The target is an Imm51 family immunity protein from Prevotella.

Target sequence: MGNIFKAIKKRLSKRQRPSDGNGGLDVVEDSPYYPFSFLTNDRGEYVLALYADVEYKQDVFEDHELPGNGYDWEKLAKEYISRELPEADEQIGFDSEADMFYAYSEDENVLKQFIMGLKETCEDDDKLASLVENIDKEKICYD
Starting binder sequence: SRKYILMLIREIIEAFAVYIDLRRELATLPPNSPEARIVRRDMEITMRYIEFLKRELHKARNQ

Co-folded model of the target and the binder:
Amino acid sequence: MGNIFKAIKKRLSKRQRPSDGNGGLDVVEDSPYYPFSFLTNDRGEYVLALYADVEYKQDVFEDHELPGNGYDWEKLAKEYISRELPEADEQIGFDSEADMFYAYSEDENVLKQFIMGLKETCEDDDKLASLVENIDKEKICYD
Amino acid sequence: SRKYILMLIREIIEAFAVYIDLRRELATLPPNSPEARIVRRDMEITMRYIEFLKRELHKARNQ
């Protein structure tokens, strides 16, 4: 395990991380963006990530026969931007996986506005159902 | 413990972010270049680390 992690450690040391002095143990639930994680990357961008295994709002996706994976969240995020934050369409990029929703922007404030608005929408049952109904039902990503 | 589980989830997220950054870097490189080969190797190593963390998370949740 030591050798396999050396390349990862080199990449991790390049990341812009909040200094914490205690090995980086954050309580994710205390974040205003929970369950999303707000990060930076080596490209000088801000990143918003959601690990699909946490199953945030999974019941709504299942009711619409969707797996609720990172690709589904990307589609839902794009629909939200189209409806509520159209100027952000040019400022927020996506590079999601089945396991993880991944959004990025060079503009910290745009990304924060996006996630706070998206979370508010997700906590409104009628608005969330409307978004999920409008994501394209084909192109479900498996394996 | 719950604290350990949350730490594992954070580590998985950060490792996935590294993996995605590497994939974006790979897309900017000439195919078959020495640089591309290094990035592909690093992506493989990163994914092995992610899989290790997933196994640890599964163990921690089932204890």

The structures and the changes in binding described here are all computed by a predictive model; none has been measured in a laboratory.

### Trial 1: position 57

The replacement is L to I at position 57, in the binder's second helix. Regarding the target, this variant is predicted to be a better binder than the working design, and it is carried forward. The old L57 only grazes target Y51 and D53, whereas I57 packs against Y51. Nearby, binder F16 also gains contact with Y51, while binder I20 and R23 lose their packing on target E97. The likely benefit is firmer nonpolar contact with the Y51 ring.

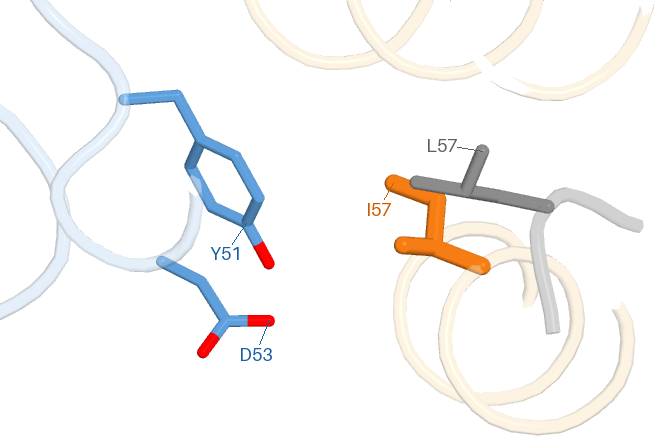
Close-up of L to I at position 57, with the old side chain in gray, the new one in orange, and target residues Y51 and D53 in blue. In every panel, a dashed line is a polar contact in that particular model; only those that persist from model to model count as bonds in the text.

### Trial 2: position 24

The replacement is R to Y at position 24, in the first helix. Carrying it, the binder is predicted to be improved in binding relative to the working design, and the new residue is kept. R24 forms salt bridges with target E45 and D95, but it also lies close to target R43, which has the same charge. Y24 gives up both salt bridges, packs on R43 and D95, and hydrogen-bonds to D95. A plausible reason is that an uncharged aromatic residue avoids repulsion from R43 while still making use of D95.

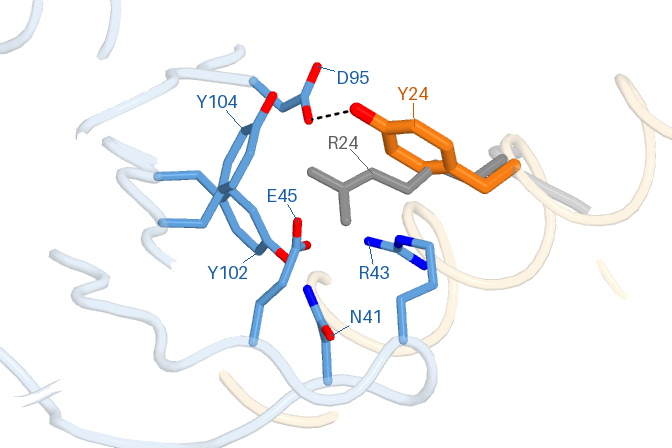
Close-up of R to Y at position 24, with target residues N41, R43, E45, D95, Y102 and Y104.

### Trial 3: positions 21 and 54

Two replacements are made together: D to H at position 21, in the first helix, and K to R at position 54, in the second. With both in this binder, binding to the target is predicted to go down by a large margin, so the working design stands. D21 forms a salt bridge with target R43, despite lying close to target D42, which is also acidic. H21 still touches both residues and adds L12, but the salt bridge is gone. R54 keeps K54's salt bridge with target D99. The lost charge pairing at position 21 may matter, though the pair of edits does not isolate it.

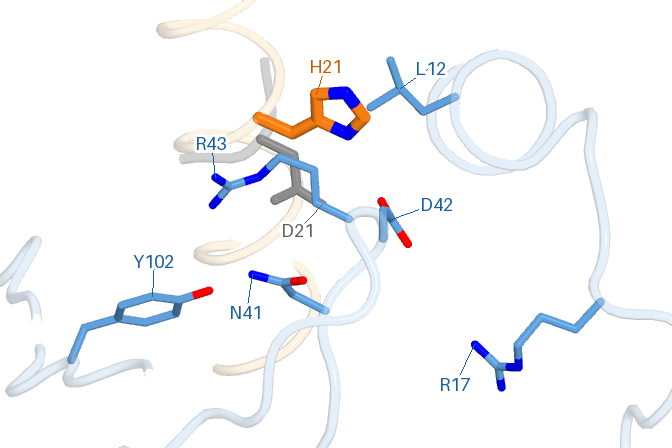
Close-up of D to H at position 21, with target residues L12, R17, N41, D42, R43 and Y102.

### Trial 4: positions 2 and 61

R to Q at position 2, near the start of the first helix, is combined with R to K at position 61, near the end of the second. Regarding the target, this variant is predicted to be about as good a binder as the working design, which is left unchanged. R2 has a salt bridge with target E29; Q2 hardly reaches that residue. K61 keeps both of R61's interactions with target D53, a salt bridge and a hydrogen bond to its backbone. The salt bridge at position 2 therefore seems to add little.

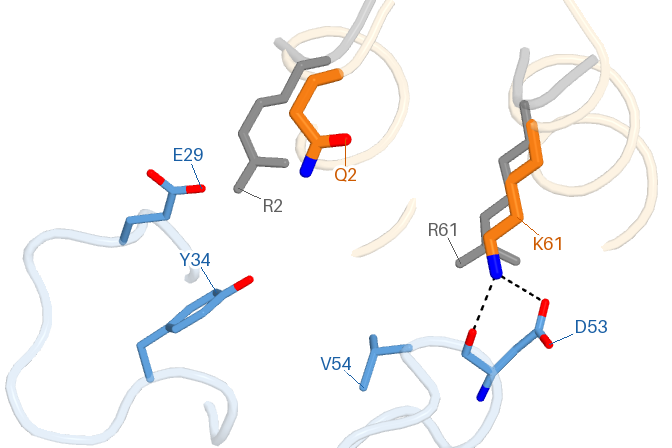
Close-up of R to K at position 61 and R to Q at position 2, with target residues E29, Y34, D53 and V54.

### Trial 5: positions 6 and 16

L to F at position 6 and F to A at position 16, both in the first helix, are tried together. Carrying them, the binder is predicted to be strongly impaired in binding relative to the working design, and neither is kept. Before the change, L6 packs on target E29, and F16 packs on target D99 and M100. Afterward, the model does not place either new side chain reliably. Trimming F16 to A removes a large aromatic surface, which could contribute, but the two effects cannot be separated.

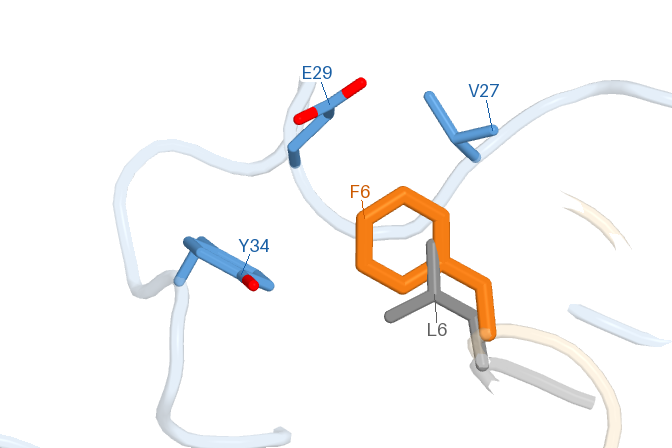
Close-up of L to F at position 6, with target residues V27, E29 and Y34.

### Trial 6: position 13

The replacement is I to V at position 13, in the first helix. With it in this binder, binding to the target is predicted to go up, and V13 joins the working design. I13 packs on target S37, Y51 and M100; the smaller V13 keeps only the contact with M100. Fewer contacts would not suggest a gain, so the contacts leave this result unexplained.

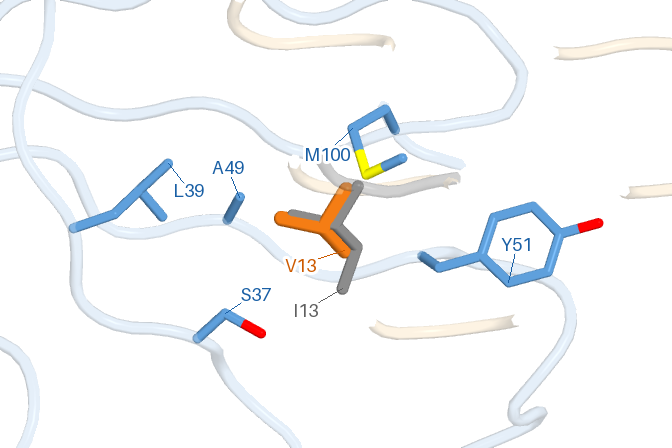
Close-up of I to V at position 13, with target residues S37, L39, A49, Y51 and M100.

### Trial 7: position 61

R to K at position 61, near the end of the second helix, is now tested alone. Regarding the target, this variant is predicted to be about as good a binder as the working design, and R61 stays. Both side chains make a salt bridge with target D53 and a hydrogen bond to its backbone. The likely reason for the tie is that either positive charge can serve here.

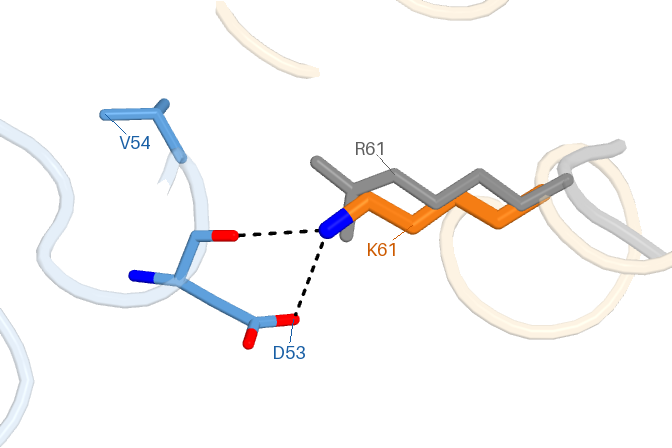
Close-up of R to K at position 61, with target residues D53 and V54.

### Trial 8: position 17

The replacement is A to S at position 17, in the middle of the first helix. Carrying it, the binder is predicted to be essentially unchanged in binding relative to the working design, which keeps A17. A17 lightly touches target L39 and Y102. S17 touches those two and also T40 and N41, just as lightly. The added hydroxyl is small and forms no hydrogen bond in the model, which may be why little changes.

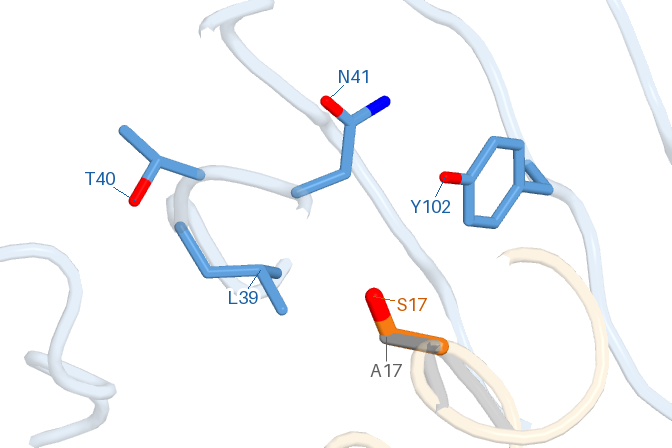
Close-up of A to S at position 17, with target residues L39, T40, N41 and Y102.

### Trial 9: position 54

The replacement is K to L at position 54, in the second helix. With it in this binder, binding to the target is predicted to go down sharply, so K54 stays. K54 has a salt bridge with target D99. L54 packs on target Y51 instead, and binder I57 gains contact with the same ring. Elsewhere, binder E25 loses its salt bridge with target R15. The extra nonpolar contact apparently does not make up for a lost positive charge facing D99.

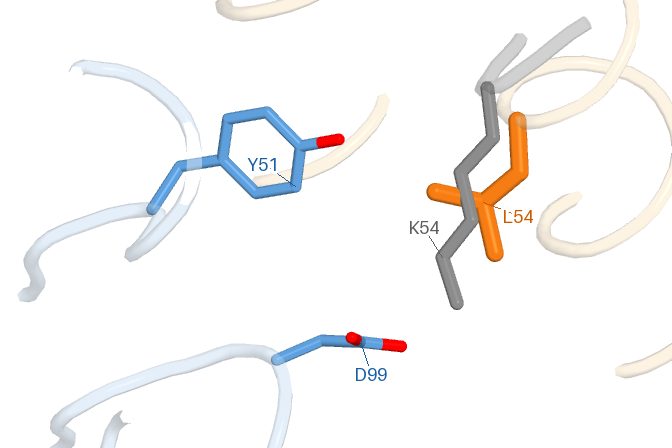
Close-up of K to L at position 54, with target residues Y51 and D99.

### Trial 10: position 21

The replacement is D to Y at position 21, in the first helix. Regarding the target, this variant is predicted to be a much worse binder than the working design, and D21 is retained. D21 has a salt bridge with target R43, a hydrogen bond to target Q16 and packing on target D42. Y21 loses all three and packs on target L12. An uncharged ring cannot replace the charge pairing with R43, which probably contributes to the drop.

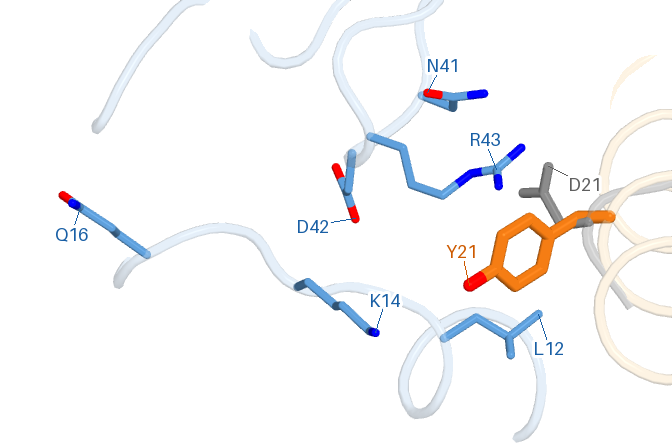
Close-up of D to Y at position 21, with target residues L12, K14, Q16, N41, D42 and R43.

### Trial 11: position 52

The replacement is F to W at position 52, in the second helix. Carrying it, the binder is predicted to be about unchanged in binding relative to the working design, and F52 remains. F52 makes only slight contact with target M1, and W52 has no lasting contact with the target. So little contact at the outset may explain why the larger ring has no clear effect.

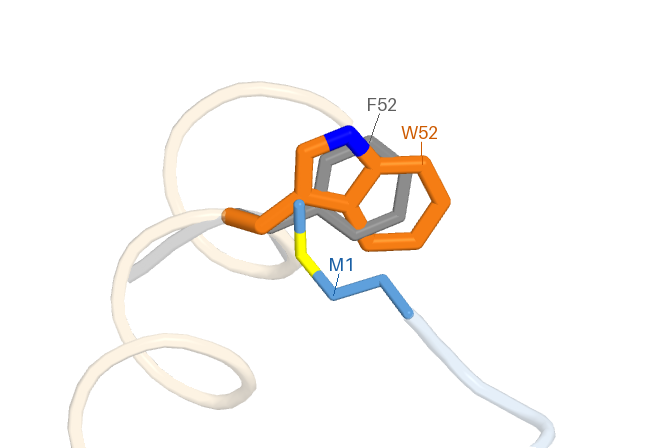
Close-up of F to W at position 52, with target residue M1.

### Trial 12: positions 14 and 50

E to Q at position 14, in the first helix, is paired with I to M at position 50, in the second. With both in this binder, binding to the target is predicted to go up, and both are carried forward. E14 has a salt bridge with target K9; Q14 has no stable contact, and position 50 has none before or after. Elsewhere, binder Y49 gains packing on target I8 and F52 on target F5, while binder A15 and V18 lose contact with F5. The contacts do not clearly account for the gain, and neither edit can be credited alone.

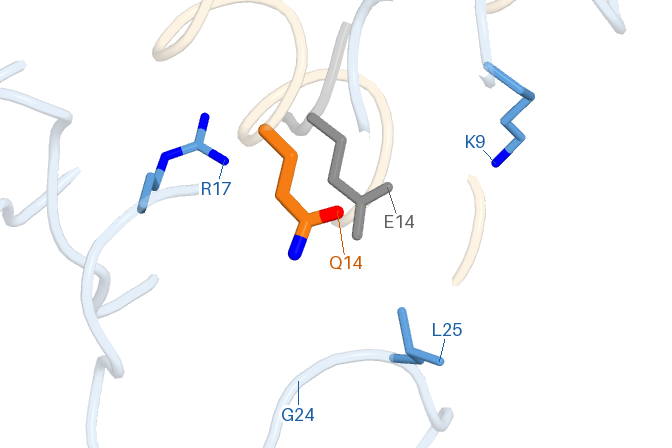
Close-up of E to Q at position 14, with target residues K9, R17, G24 and L25.

### Trial 13: positions 6 and 42

L to E at position 6, in the first helix, is combined with D to E at position 42, at the start of the second. Regarding the target, this variant is predicted to be about as good a binder as the working design, which does not change. L6 packs on target Y34, while E6 scarcely meets it. At position 42, both acids form a salt bridge with target R11, and E42 packs on target I8 rather than on R11. The retained negative charge may help hold binding level.

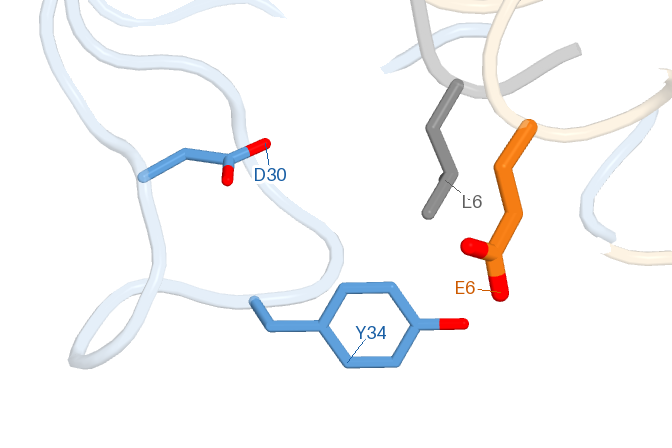
Close-up of L to E at position 6, with target residues D30 and Y34.

### Trial 14: position 49

The replacement is Y to F at position 49, in the second helix. Carrying it, the binder is predicted to be about unchanged in binding relative to the working design, and Y49 stays. Y49 packs on target F5, I8, K9 and L12; F49 keeps F5 and I8 and adds I4. The aromatic ring appears to matter more here than the hydroxyl.

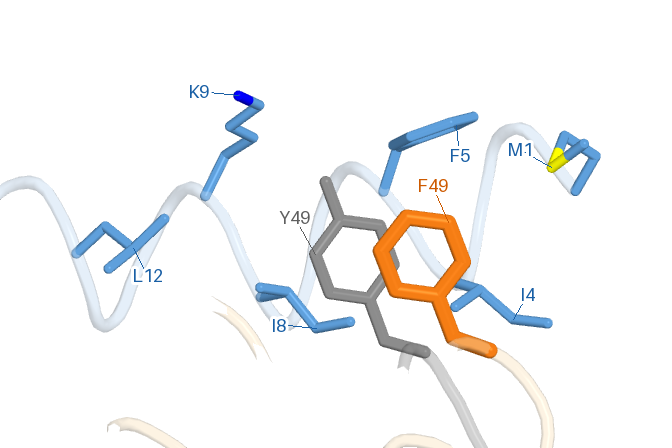
Close-up of Y to F at position 49, with target residues M1, I4, F5, I8, K9 and L12.

### Trial 15: positions 42 and 61

D to R at position 42 and R to K at position 61, at opposite ends of the second helix, are tried together. With both in this binder, binding to the target is predicted to stay about put, and neither is adopted. D42 packs on target R11 and forms a salt bridge with it; R42 has no stable contact. K61 keeps R61's interactions with target D53. The pairing between binder D42 and target R11 therefore seems dispensable.

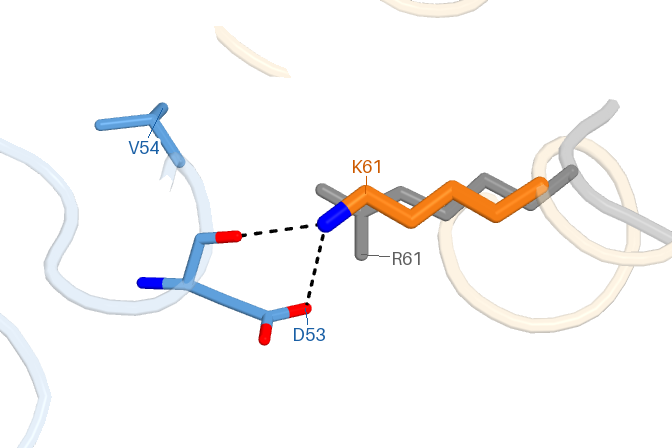
Close-up of R to K at position 61, with target residues D53 and V54.

### Trial 16: position 21

The replacement is D to Q at position 21. Regarding the target, this variant is predicted to be a far worse binder than the working design, so D21 stays. D21 has a salt bridge with target R43 and a hydrogen bond to the backbone of target D42. Q21 packs on target N41 and R43 without either interaction. The binder also shifts on the target, and Y49 and F52 lose their packing on I8 and F5. Losing the negative charge beside R43 is a likely contributor.

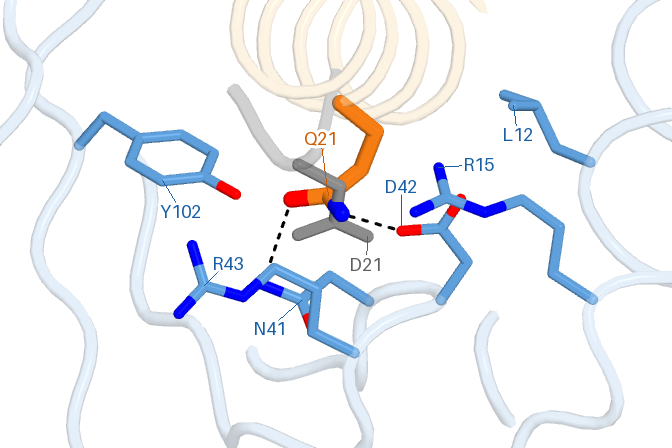
Close-up of D to Q at position 21, with target residues L12, R15, N41, D42, R43 and Y102.

### Trial 17: position 10

The replacement is R to L at position 10, in the first helix. Carrying it, the binder is predicted to be about unchanged in binding relative to the working design, and R10 is kept. R10 lightly touches target G24, L25 and D26; L10 just as lightly touches target R17 and S37. With no strong contact before or after, a small effect is unsurprising.

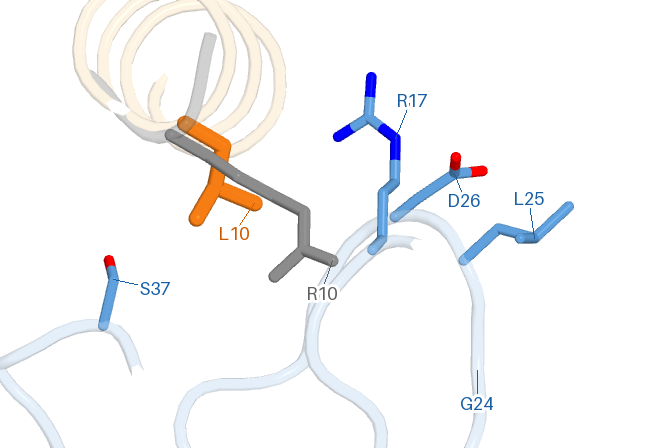
Close-up of R to L at position 10, with target residues R17, G24, L25, D26 and S37.

### Trial 18: position 21

The replacement is D to E at position 21. With it in this binder, binding to the target is predicted to go down, and D21 remains. E21 keeps the salt bridge with target R43 and the packing on target D42, and gains a hydrogen bond to target N41. It loses the hydrogen bond to the D42 backbone, and binder Y49 and F52 again lose contact with I8 and F5. Negative charge alone is evidently not enough; the longer side chain may fit less well.

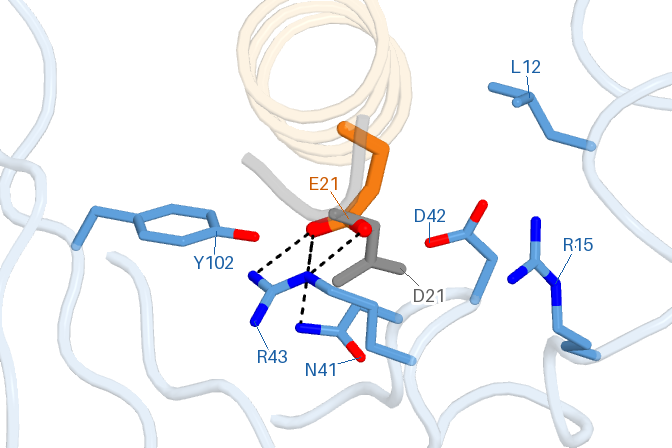
Close-up of D to E at position 21, with target residues L12, R15, N41, D42, R43 and Y102.

### Final design

The best design carries I57, Y24, V13, Q14 and M50, and is predicted to bind far better than the starting design.

Final binder sequence: SRKYILMLIREIVQAFAVYIDLRYELATLPPNSPEARIVRRDMEITMRYMEFLKREIHKARNQ

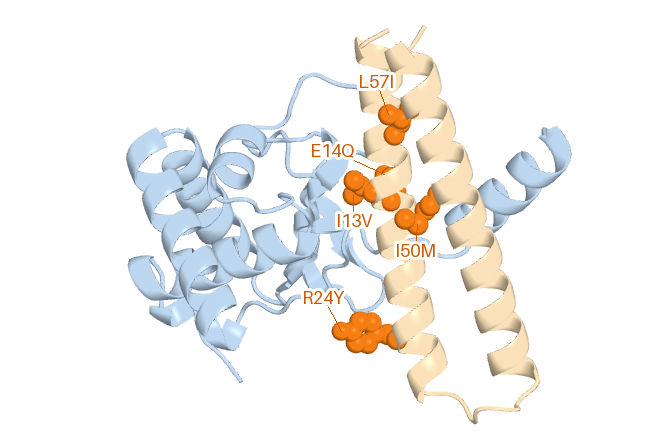
The whole final complex, with the target in pale blue, the binder in pale orange, and the side chains that differ from the start shown as orange spheres.

### What this target wants from a binder

The predictions favor a short acid at position 21, beside target R43: D outperforms Q, Y and even E, and H also fares badly, though only in company with another edit. They favor a positive charge at position 54, facing target D99, over a nonpolar L. At position 61, K and R serve equally well against target D53.

Position 24 favors an aromatic Y over a second positive charge near target R43. Position 57 favors I, next to target Y51, and position 13 favors V, for reasons the contacts do not show. An aromatic residue at position 49 suits the nonpolar patch around target F5 and I8, with or without a hydroxyl. Q14 and M50 help as a pair, but their separate effects are unknown. Shrinking F16 looks risky, though it was tried only alongside a change at position 6.

Positions 10, 17 and 52 tolerate the single changes tried, and positions 2, 6 and 42 tolerate some changes made in pairs. The main things to avoid are losing the acid at position 21 or the positive charge at position 54, and assuming that more contacts always mean better predicted binding.